Nanobody design against a clostridial winged helix regulator

A phenylalanine on one of the target's helices lay in the middle of the binding site, with a strand edge to one side and a run of hydrophobic helix residues to the other. The target was a winged helix family transcriptional regulator from Clostridia, possibly a single domain of it, and the binder was a 126-residue nanobody. All structures and rankings here come from computation, and no affinity was measured.

Target sequence: MTVKGNKEIEFTFTEFEILLLLAQNAGMVFSKEKIYNIVWKEPYFGDYNIVMSHIRNLRGKIEDNPSKPIYIQTVWGVGYRFNKNLSSGL

Starting nanobody: EVQLQASGGGLVQAGGSLRLSCAASGRTKGPIVIAWFRQAPGKEREFVTAIIELFNAKSYTDSVKGRFTISRDNAKNTVYLEMNSLKPEDTAVYYCATNLRWNNINFYREWMYDYWGQGTQVTVSS

Structure prediction before any mutation:
């Protein structure tokens, strides 16, 4: 499915890592703590705002409407997942 | 299996441009990362740039930002690296690589990539 047409979109290394984690594991829900531990490679200290900020930035780059995301979904009370129905079929 | 073939290298004067190609065959569908690495004489292979097919999402090492552009042509299953404002420091063998499975998210590390093309030499004269 097309993402913001064919516009070239540059990602920071951290944004790229979060996108890879979620998209390669489409359908799996990752908590903010788990995303932090995997991407920052250090123990999570209870400040989850950095993960939320990166998700917001990712949505701004890949979602047609970041307020109604279809690729990176929030699973309320649990975390984030990449939409399995919009990943490449295998 | 996925097979990659890198091409387009050559000799160019500083300030010049080259376009490298990485043709892929045999790959399955899915989120595919295609990356370029380079190895200068006497140095270890280093990350240059990567692209994710689904979003044309791109990331670049700092030393090439603004000068190199990665792109893809899905109809030809080919990824391109357009290199502009080339410097002698860009002299290296350039390799393309891909990862078809999740093992780790360290896309800038060569050990993350299962499939590698043969290198193509880029030489930038001063």
């Amino acid at each position: 499915m097309t993402v913001k047409g064919n516009k070239e979109i540059e990602f920071t290394f951290t944004e790229f890592e979060i996108l890879l984690l979620l998209a390669q594991n489409a359908g799996m829900v990752f908590s903010k703590e788990k995303i932090y531990n995997i991407v920052w490679k250090e123990p999570y200290f209870g400040d989850y705002n950095i993960v939320m900020s990166h998700i917001r930035n990712l949505r701004g780059k890949i979602e047609d409407n970041p307020s109604k995301p279809i690729y990176i979904q929030t699973v309320w009370g649990v975390g984030y997942r990449f939409n399995k129905n919009l990943s490449s079929g295998l | 299996e996925v097979q990659l073939q890198a091409s387009g290298g050559g000799l160019v004067q500083a300030g010049g441009s080259l376009r490298l190609s990485c043709a892929a065959s045999g790959r399955t569908k899915g989120p595919i990362v295609i990356a370029w690495f380079r190895q200068a004489p006497g140095k270890e292979r280093e990350f240059v740039t990567a692209i994710i097919e689904l979003f044309n999402a791109k990331s670049y090492t700092d030393s090439v930002k603004g000068r190199f552009t990665i792109s893809r042509d899905n109809a030809k299953n080919t990824v391109y690296l357009e290199m502009n404002s080339l410097k002698p420091e860009d002299t290296a063998v350039y390799y393309c690589a891909t990862n078809l499975r999740w093992n780790n998210i360290n896309f800038y590390r060569e050990w993350m990539y299962d499939y590698w093309g043969q290198g193509t030499q880029v030489t930038v004269s001063s």

Numbering runs sequentially along each chain and follows no antibody scheme. That central target residue was Phe16. At the start, the nanobody's CDR2 lay along the target's Ile9–Phe11 strand and reached toward Tyr71 and Phe82, while CDR3 covered the helical face from Phe13 to Gln24. Each candidate carried swaps in the nanobody and was compared with the reference, the best design up to that point.

1. I52D with L54P, both in CDR2, ranked far lower than the start, and no reliable complex emerged. Ile52 had rested on the target's Phe16, Leu19 and Leu20, whereas Leu54 only grazed its Ser88. Aspartate would bring a charge onto a hydrophobic surface and proline would constrain the loop, so either could have been responsible.

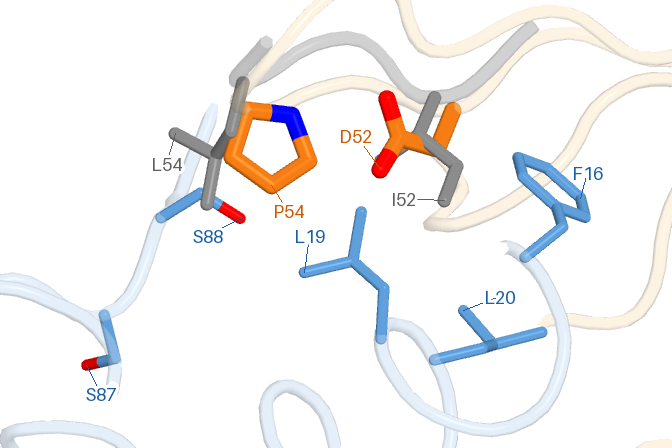
I52D and L54P near target Phe16, Leu19, Leu20 and Ser88, with old side chains in gray, new ones in orange and target residues in blue. The close-ups each come from a single predicted structure, whose polar contacts are dashed; the description keeps to bonds found in a majority of the models.

2. R101Y and Y108I in CDR3 were expected to enhance affinity, and this candidate became the reference. Arg101 had made no lasting contact, but tyrosine lay against the target's Gln24, and Ile108 kept its predecessor's contact with target Phe13. In CDR1, Pro31 gained target Gln24 and Val33 gained Phe16, although the nanobody's Phe107 lost Leu20. Broader coverage of the helix may explain the gain.

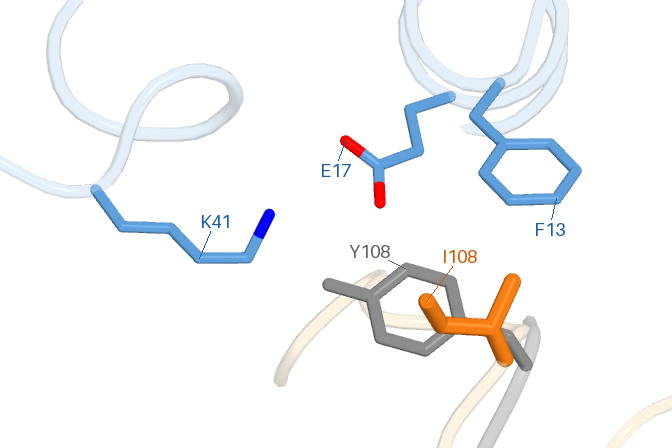
Y108I beside target Phe13, Glu17 and Lys41.

3. With F55S and F107W, predicted affinity fell steeply and the binding mode became uncertain. Phe55 in CDR2 had occupied a hydrophobic pocket formed by the target's Val3, Leu19, Ile62, Tyr71 and Phe82, which serine is too small and polar to fill. Phe107 in CDR3 had covered target Phe13, Phe16 and Glu17, where tryptophan would need more room.

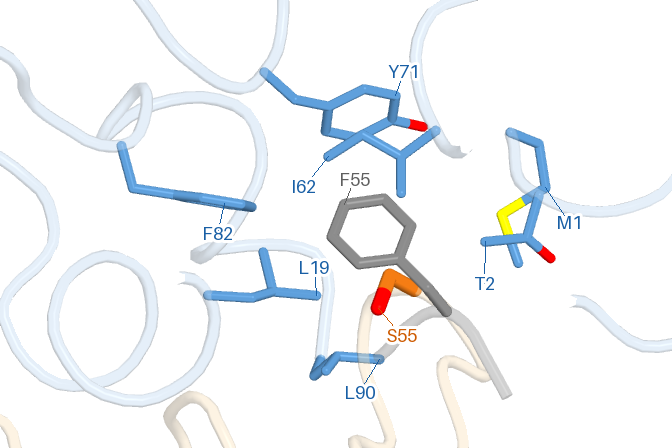
F55S among target Leu19, Ile62, Tyr71 and Phe82.

4. F55E, S59I and N106F also ranked far lower, without a dependable placement. Glutamate at 55 would put a charge in the hydrophobic pocket. Ser59 in CDR2 had hydrogen-bonded to the backbone of target Phe11, which an isoleucine side chain cannot do, and Asn106 in CDR3 had touched target Lys41. The three effects could not be separated.

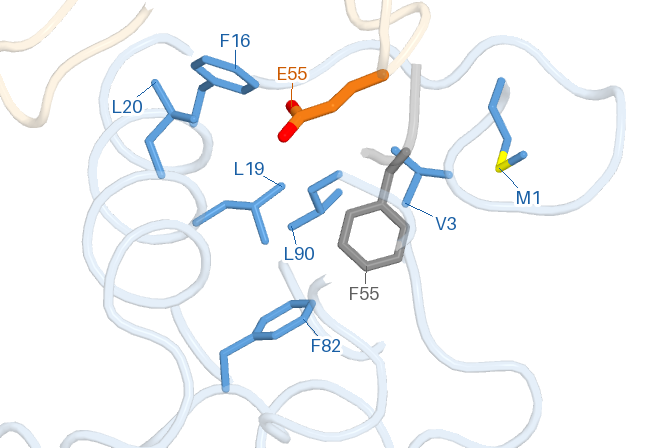
F55E near target Val3, Leu19 and Phe82.

5. L54G plus F107G was expected to reduce affinity greatly, and the complex could not be modelled with confidence. In the reference, Leu54 lay against the target's Phe82 and Leu90, and Phe107 against its central helix. Glycines would remove both hydrophobic side chains and probably loosen both loops.

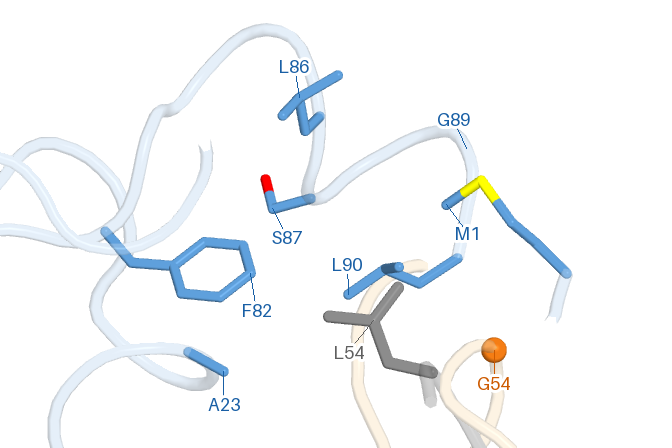
L54G near target Ala23, Phe82 and Leu90.

6. A57I and F107Y ranked far below the reference and gave no trustworthy structure. Ala57 in CDR2 had sat against the target's Phe11, possibly with no room for a branched side chain. Tyrosine kept the ring at 107 but added a hydroxyl, which is costly to bury without a partner.

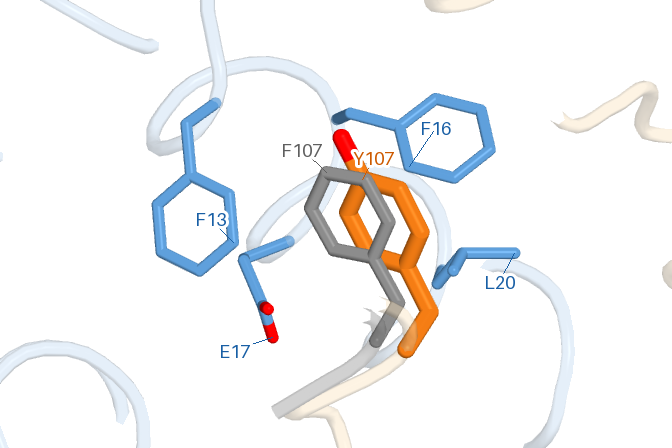
F107Y beside target Phe13, Phe16, Glu17 and Leu20.

7. Predicted affinity dropped sharply for L54Y, A57I and W102L, again with no settled binding mode. The first two added bulk where CDR2 met the target's Phe82 and Phe11. Trp102 in CDR3 had touched target Leu20 and Gln24 and made a backbone hydrogen bond to the latter. A57I had now appeared in two unsuccessful candidates, which suggested crowding without proving it.

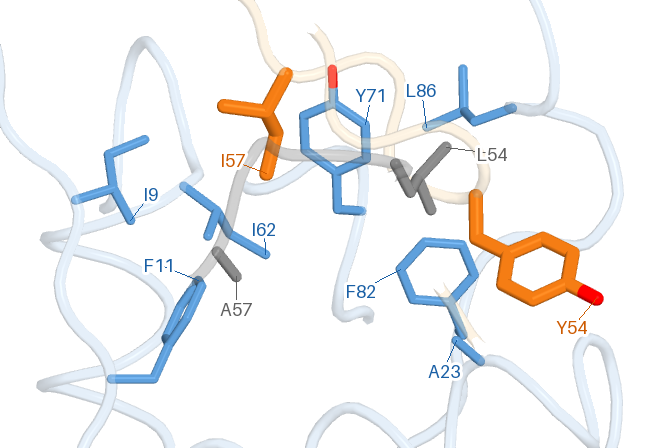
L54Y and A57I near target Ile9, Phe11, Ala23 and Phe82.

8. A50V, K58D and S59N, all in CDR2, ranked far lower and left the nanobody's position unresolved. Lys58 had formed a salt bridge with the target's Glu8, which aspartate would be expected to repel. The other swaps enlarged Ala50, which touched target Phe16, and Ser59, which bonded to the backbone of target Phe11.

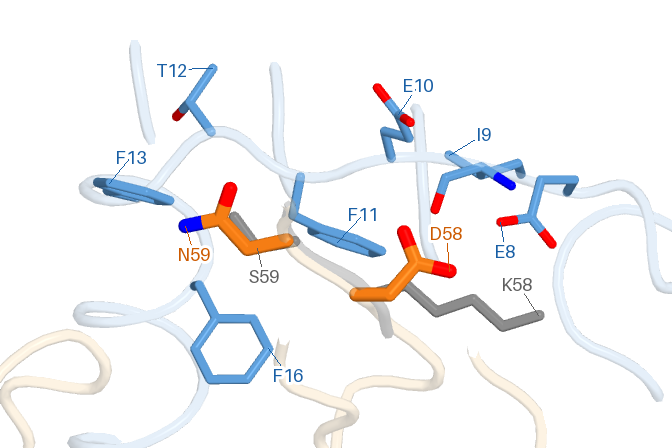
S59N and K58D along target Glu8 to Phe13, with the variant laid onto the earlier design's pose.

9. For S59I with F107H, predicted affinity fell, though a complex could still be modelled. Ile59 touched the target's Thr12, Phe13 and Phe16 but lacked serine's hydrogen bond to Phe11. His107 retained target Phe16 and Glu17 while losing Phe13, and the nanobody's Ile105 lost Leu20. The added contact apparently did not make up for these losses.

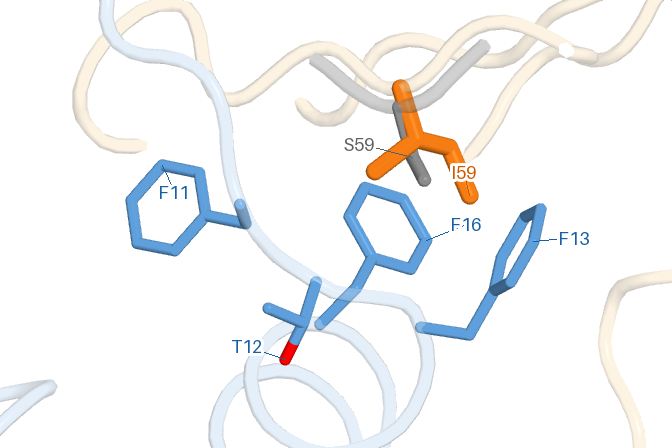
S59I beside target Phe11, Thr12, Phe13 and Phe16.

10. K58R and F107W ranked far lower, with no credible complex. Arginine preserved the charge that had paired with the target's Glu8, so suspicion fell more on the larger ring over target Phe13 and Phe16. Neither swap was tested alone, however.

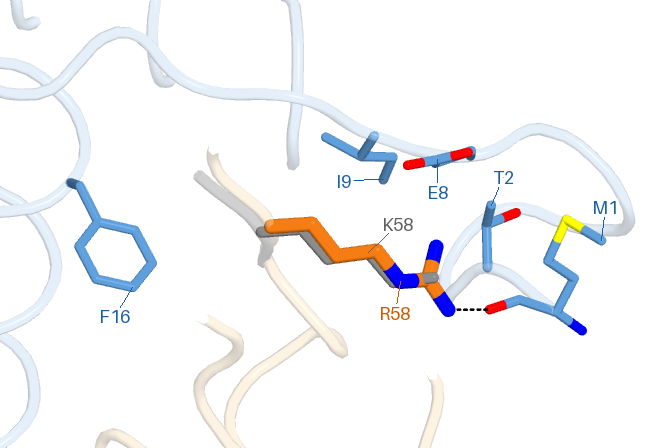
K58R near target Glu8 and Ile9.

11. The CDR3 swaps I105L, F107D and I108F were expected to reduce affinity, and the nanobody shifted on the target. Ile105 had touched the target's Glu17, Leu20, Ile38 and Val39, but neither Leu105 nor Asp107 held a stable contact. Position 108 moved from target Phe13 to Ile38, and Ser59 also lost Phe13, while Asn99 gained a hydrogen bond to target Gln24. Placing an acid near target Glu17 may have helped displace the loop.

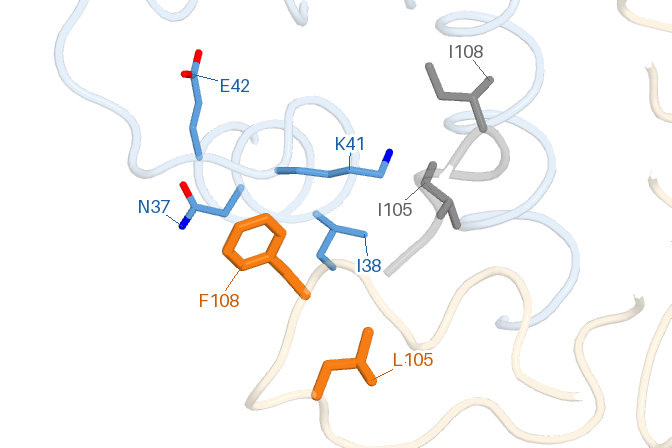
I105L and I108F near target Asn37, Ile38 and Lys41, with the old binder laid onto the new pose.

12. F55V, W102L and F107W brought a large fall in predicted affinity and no reliable placement. Valine is hydrophobic but probably too short to reach the target's Ile62, Tyr71 and Phe82 as Phe55 had. With tryptophan again at 107, the result said little about trimming Trp102 beside target Leu20 and Gln24.

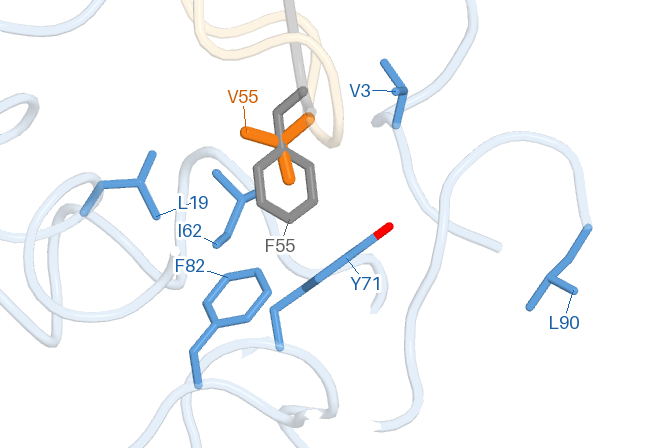
F55V among target Leu19, Ile62, Tyr71 and Phe82.

13. V33I, I52L and K58T ranked far higher, and all three passed into the new reference. Thr58 gave up the salt bridge to the target's Glu8 but kept the backbone pairing with Phe11 and added backbone and side-chain hydrogen bonds to the Ile9 backbone. The nanobody's Asn56 also paired with target Ile9, and Ala57 reached Phe16. Leu52 kept the contacts of Ile52, while Ile33 kept target Phe16 but lost Leu20, and Pro31 left the helix. Threonine favors extended backbones, so better strand pairing was a plausible cause, though the swaps shared the credit.

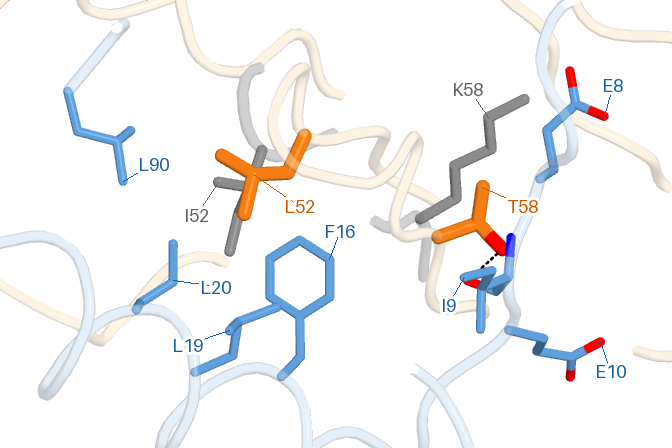
K58T and I52L near target Glu8, Ile9, Phe16, Leu19 and Leu20.

14. F55L, T58I and F107W were expected to reduce affinity substantially. Leu55 still reached the target's Ile62 and Tyr71 but lost Leu19 and Phe82. Ile58 kept the backbone pairing and touched target Glu10, yet had no hydroxyl to offer Ile9. Trp107 touched the same residues as Phe107, so its contacts revealed no penalty, and the visible losses were in CDR2.

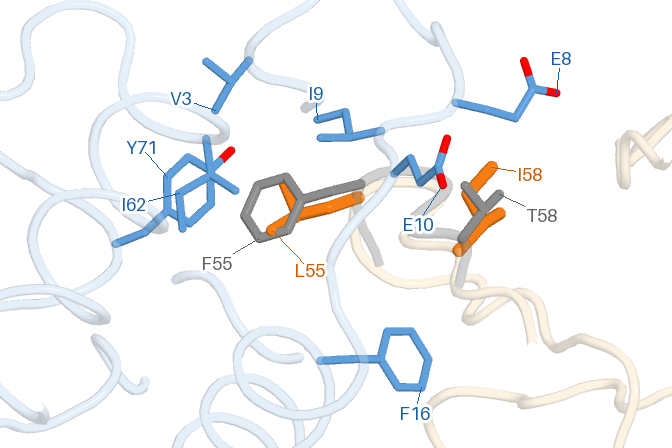
F55L and T58I near target Ile9, Glu10, Ile62 and Tyr71.

15. The candidate with I32N, F55V and A57F ranked far lower and could not be placed confidently. Ile32 in CDR1 had no persistent target contact. The other swaps probably underfilled the pocket at 55 and crowded the space where Ala57 met the target's Phe11 and Phe16.

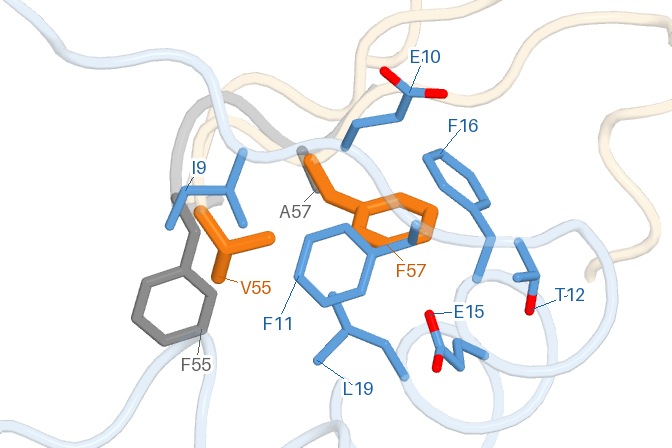
F55V and A57F near target Phe11, Phe16 and Leu19, with the variant laid onto the earlier design's pose.

16. I105P with N106R left predicted affinity essentially unchanged, and the reference stood. Asn106 had only brushed the target's Glu17 and Lys41. Arginine formed a salt bridge with Glu17 and hydrogen bonds to the backbone of target Ile38 and Val39, though it lay near the like charge of Lys41. Pro105 lost target Leu20 and Val39, so gains and losses may have cancelled.

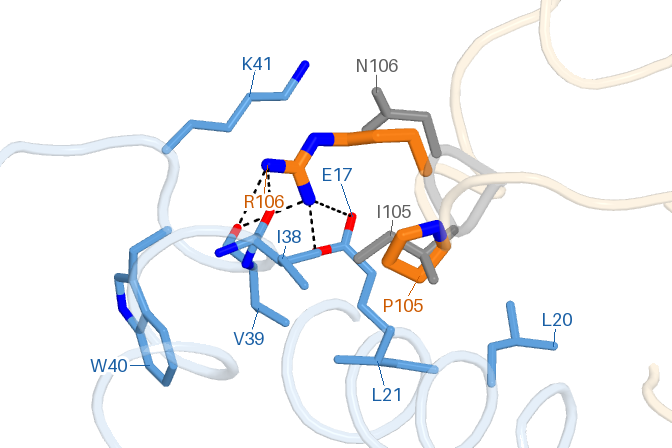
I105P and N106R near target Glu17, Leu20, Ile38, Val39 and Lys41.

17. When T58K accompanied N106R, predicted affinity fell a long way. Lys58 recovered the salt bridge with the target's Glu8 but lost the hydrogen bonds to Ile9. Arg106 again paired with target Glu17, while Ile105 lost Ile38 and Leu54 gained Leu90. Since the previous candidate had tolerated N106R, the reversal at 58 was the likelier cause, implying that strand pairing mattered more than the salt bridge.

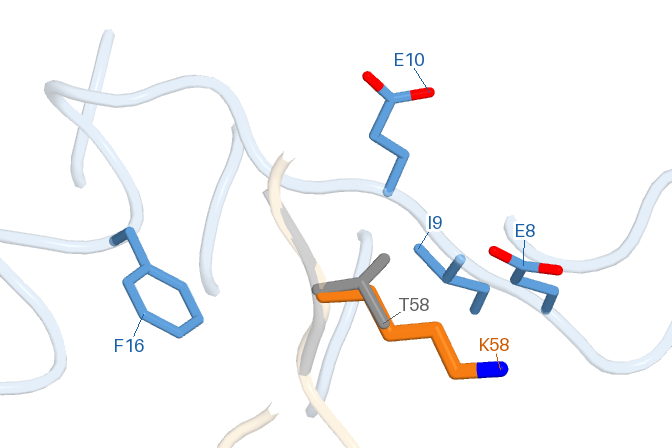
T58K beside target Glu8, Ile9 and Glu10.

18. I32M, F55Y and S59D ranked far lower and yielded no convincing complex. Ile32 had offered no regular contact to lose. Tyr55 would carry a hydroxyl into the pocket lined by the target's Leu19 and Ile62, and Asp59 could not donate serine's hydrogen bond to the backbone of target Phe11. Either mismatch might have sufficed.

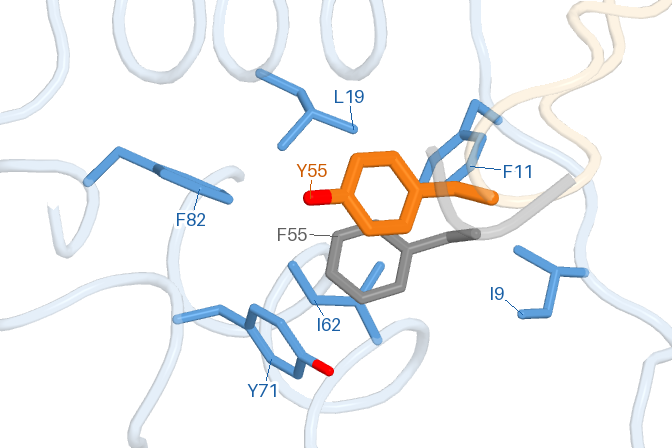
F55Y among target Leu19, Ile62, Tyr71 and Phe82.

19. W102L and N106R together were expected to enhance affinity, and both were kept. Leu102 retained the target's Gln24 but gave up Leu20. Arg106 bridged to target Glu17 and bonded to the backbone of Ile38 and Val39, this time with both Thr58 and Ile105 present. Framework Lys65 gained a salt bridge to target Glu10. These additions apparently outweighed Ile105 losing target Ile38, and Arg106 and Arg109 lying near target Lys41. The contribution of Leu102 remained unclear.

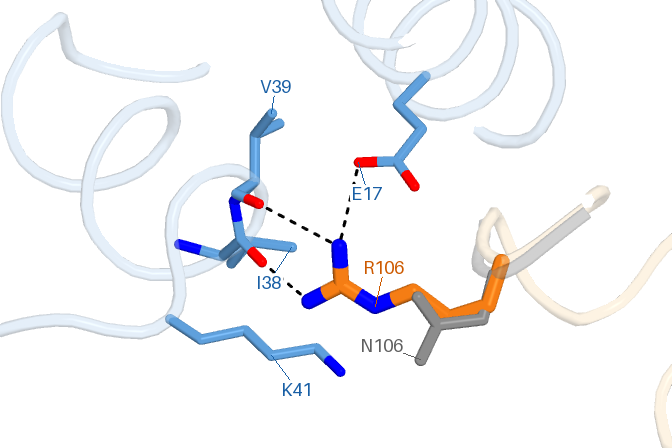
N106R among target Glu17, Ile38, Val39 and Lys41.

Candidate 19 was the best design overall. It carried V33I, I52L, K58T, R101Y, W102L, N106R and Y108I, ranked far higher than the start and had a confidently predicted interface.

Final nanobody: EVQLQASGGGLVQAGGSLRLSCAASGRTKGPIIIAWFRQAPGKEREFVTAILELFNATSYTDSVKGRFTISRDNAKNTVYLEMNSLKPEDTAVYYCATNLYLNNIRFIREWMYDYWGQGTQVTVSS

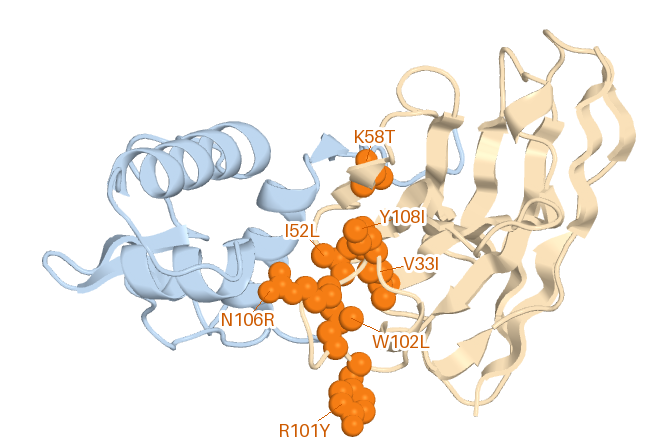
The final complex, with the target in pale blue, the nanobody in pale orange and side chains that differ from the start as orange spheres.

For this target, the predictions favored two phenylalanine anchors on the nanobody: Phe55 in the target pocket of Leu19, Ile62, Tyr71 and Phe82, and Phe107 over target Phe13, Phe16, Glu17 and Leu20. Every candidate that replaced either ranked lower, even with another aromatic, although other swaps were always present. Aliphatic side chains at nanobody positions 33, 52, 54, 105 and 108 completed the hydrophobic surface.

Along the target's Ile9–Phe11 strand, the predictions favored backbone pairing supported by small side chains: alanine at 57, and the hydroxyls of threonine at 58 and serine at 59. With Thr58 and Ile105 in place, arginine at 106 suited target Glu17 and the helix end at Ile38 and Val39. The changes to avoid, as far as these combined swaps showed, were acids facing the hydrophobic patches or target Glu8, extra bulk at 57 or 59, and trading the hydrogen bonds to target Ile9 for a surface salt bridge.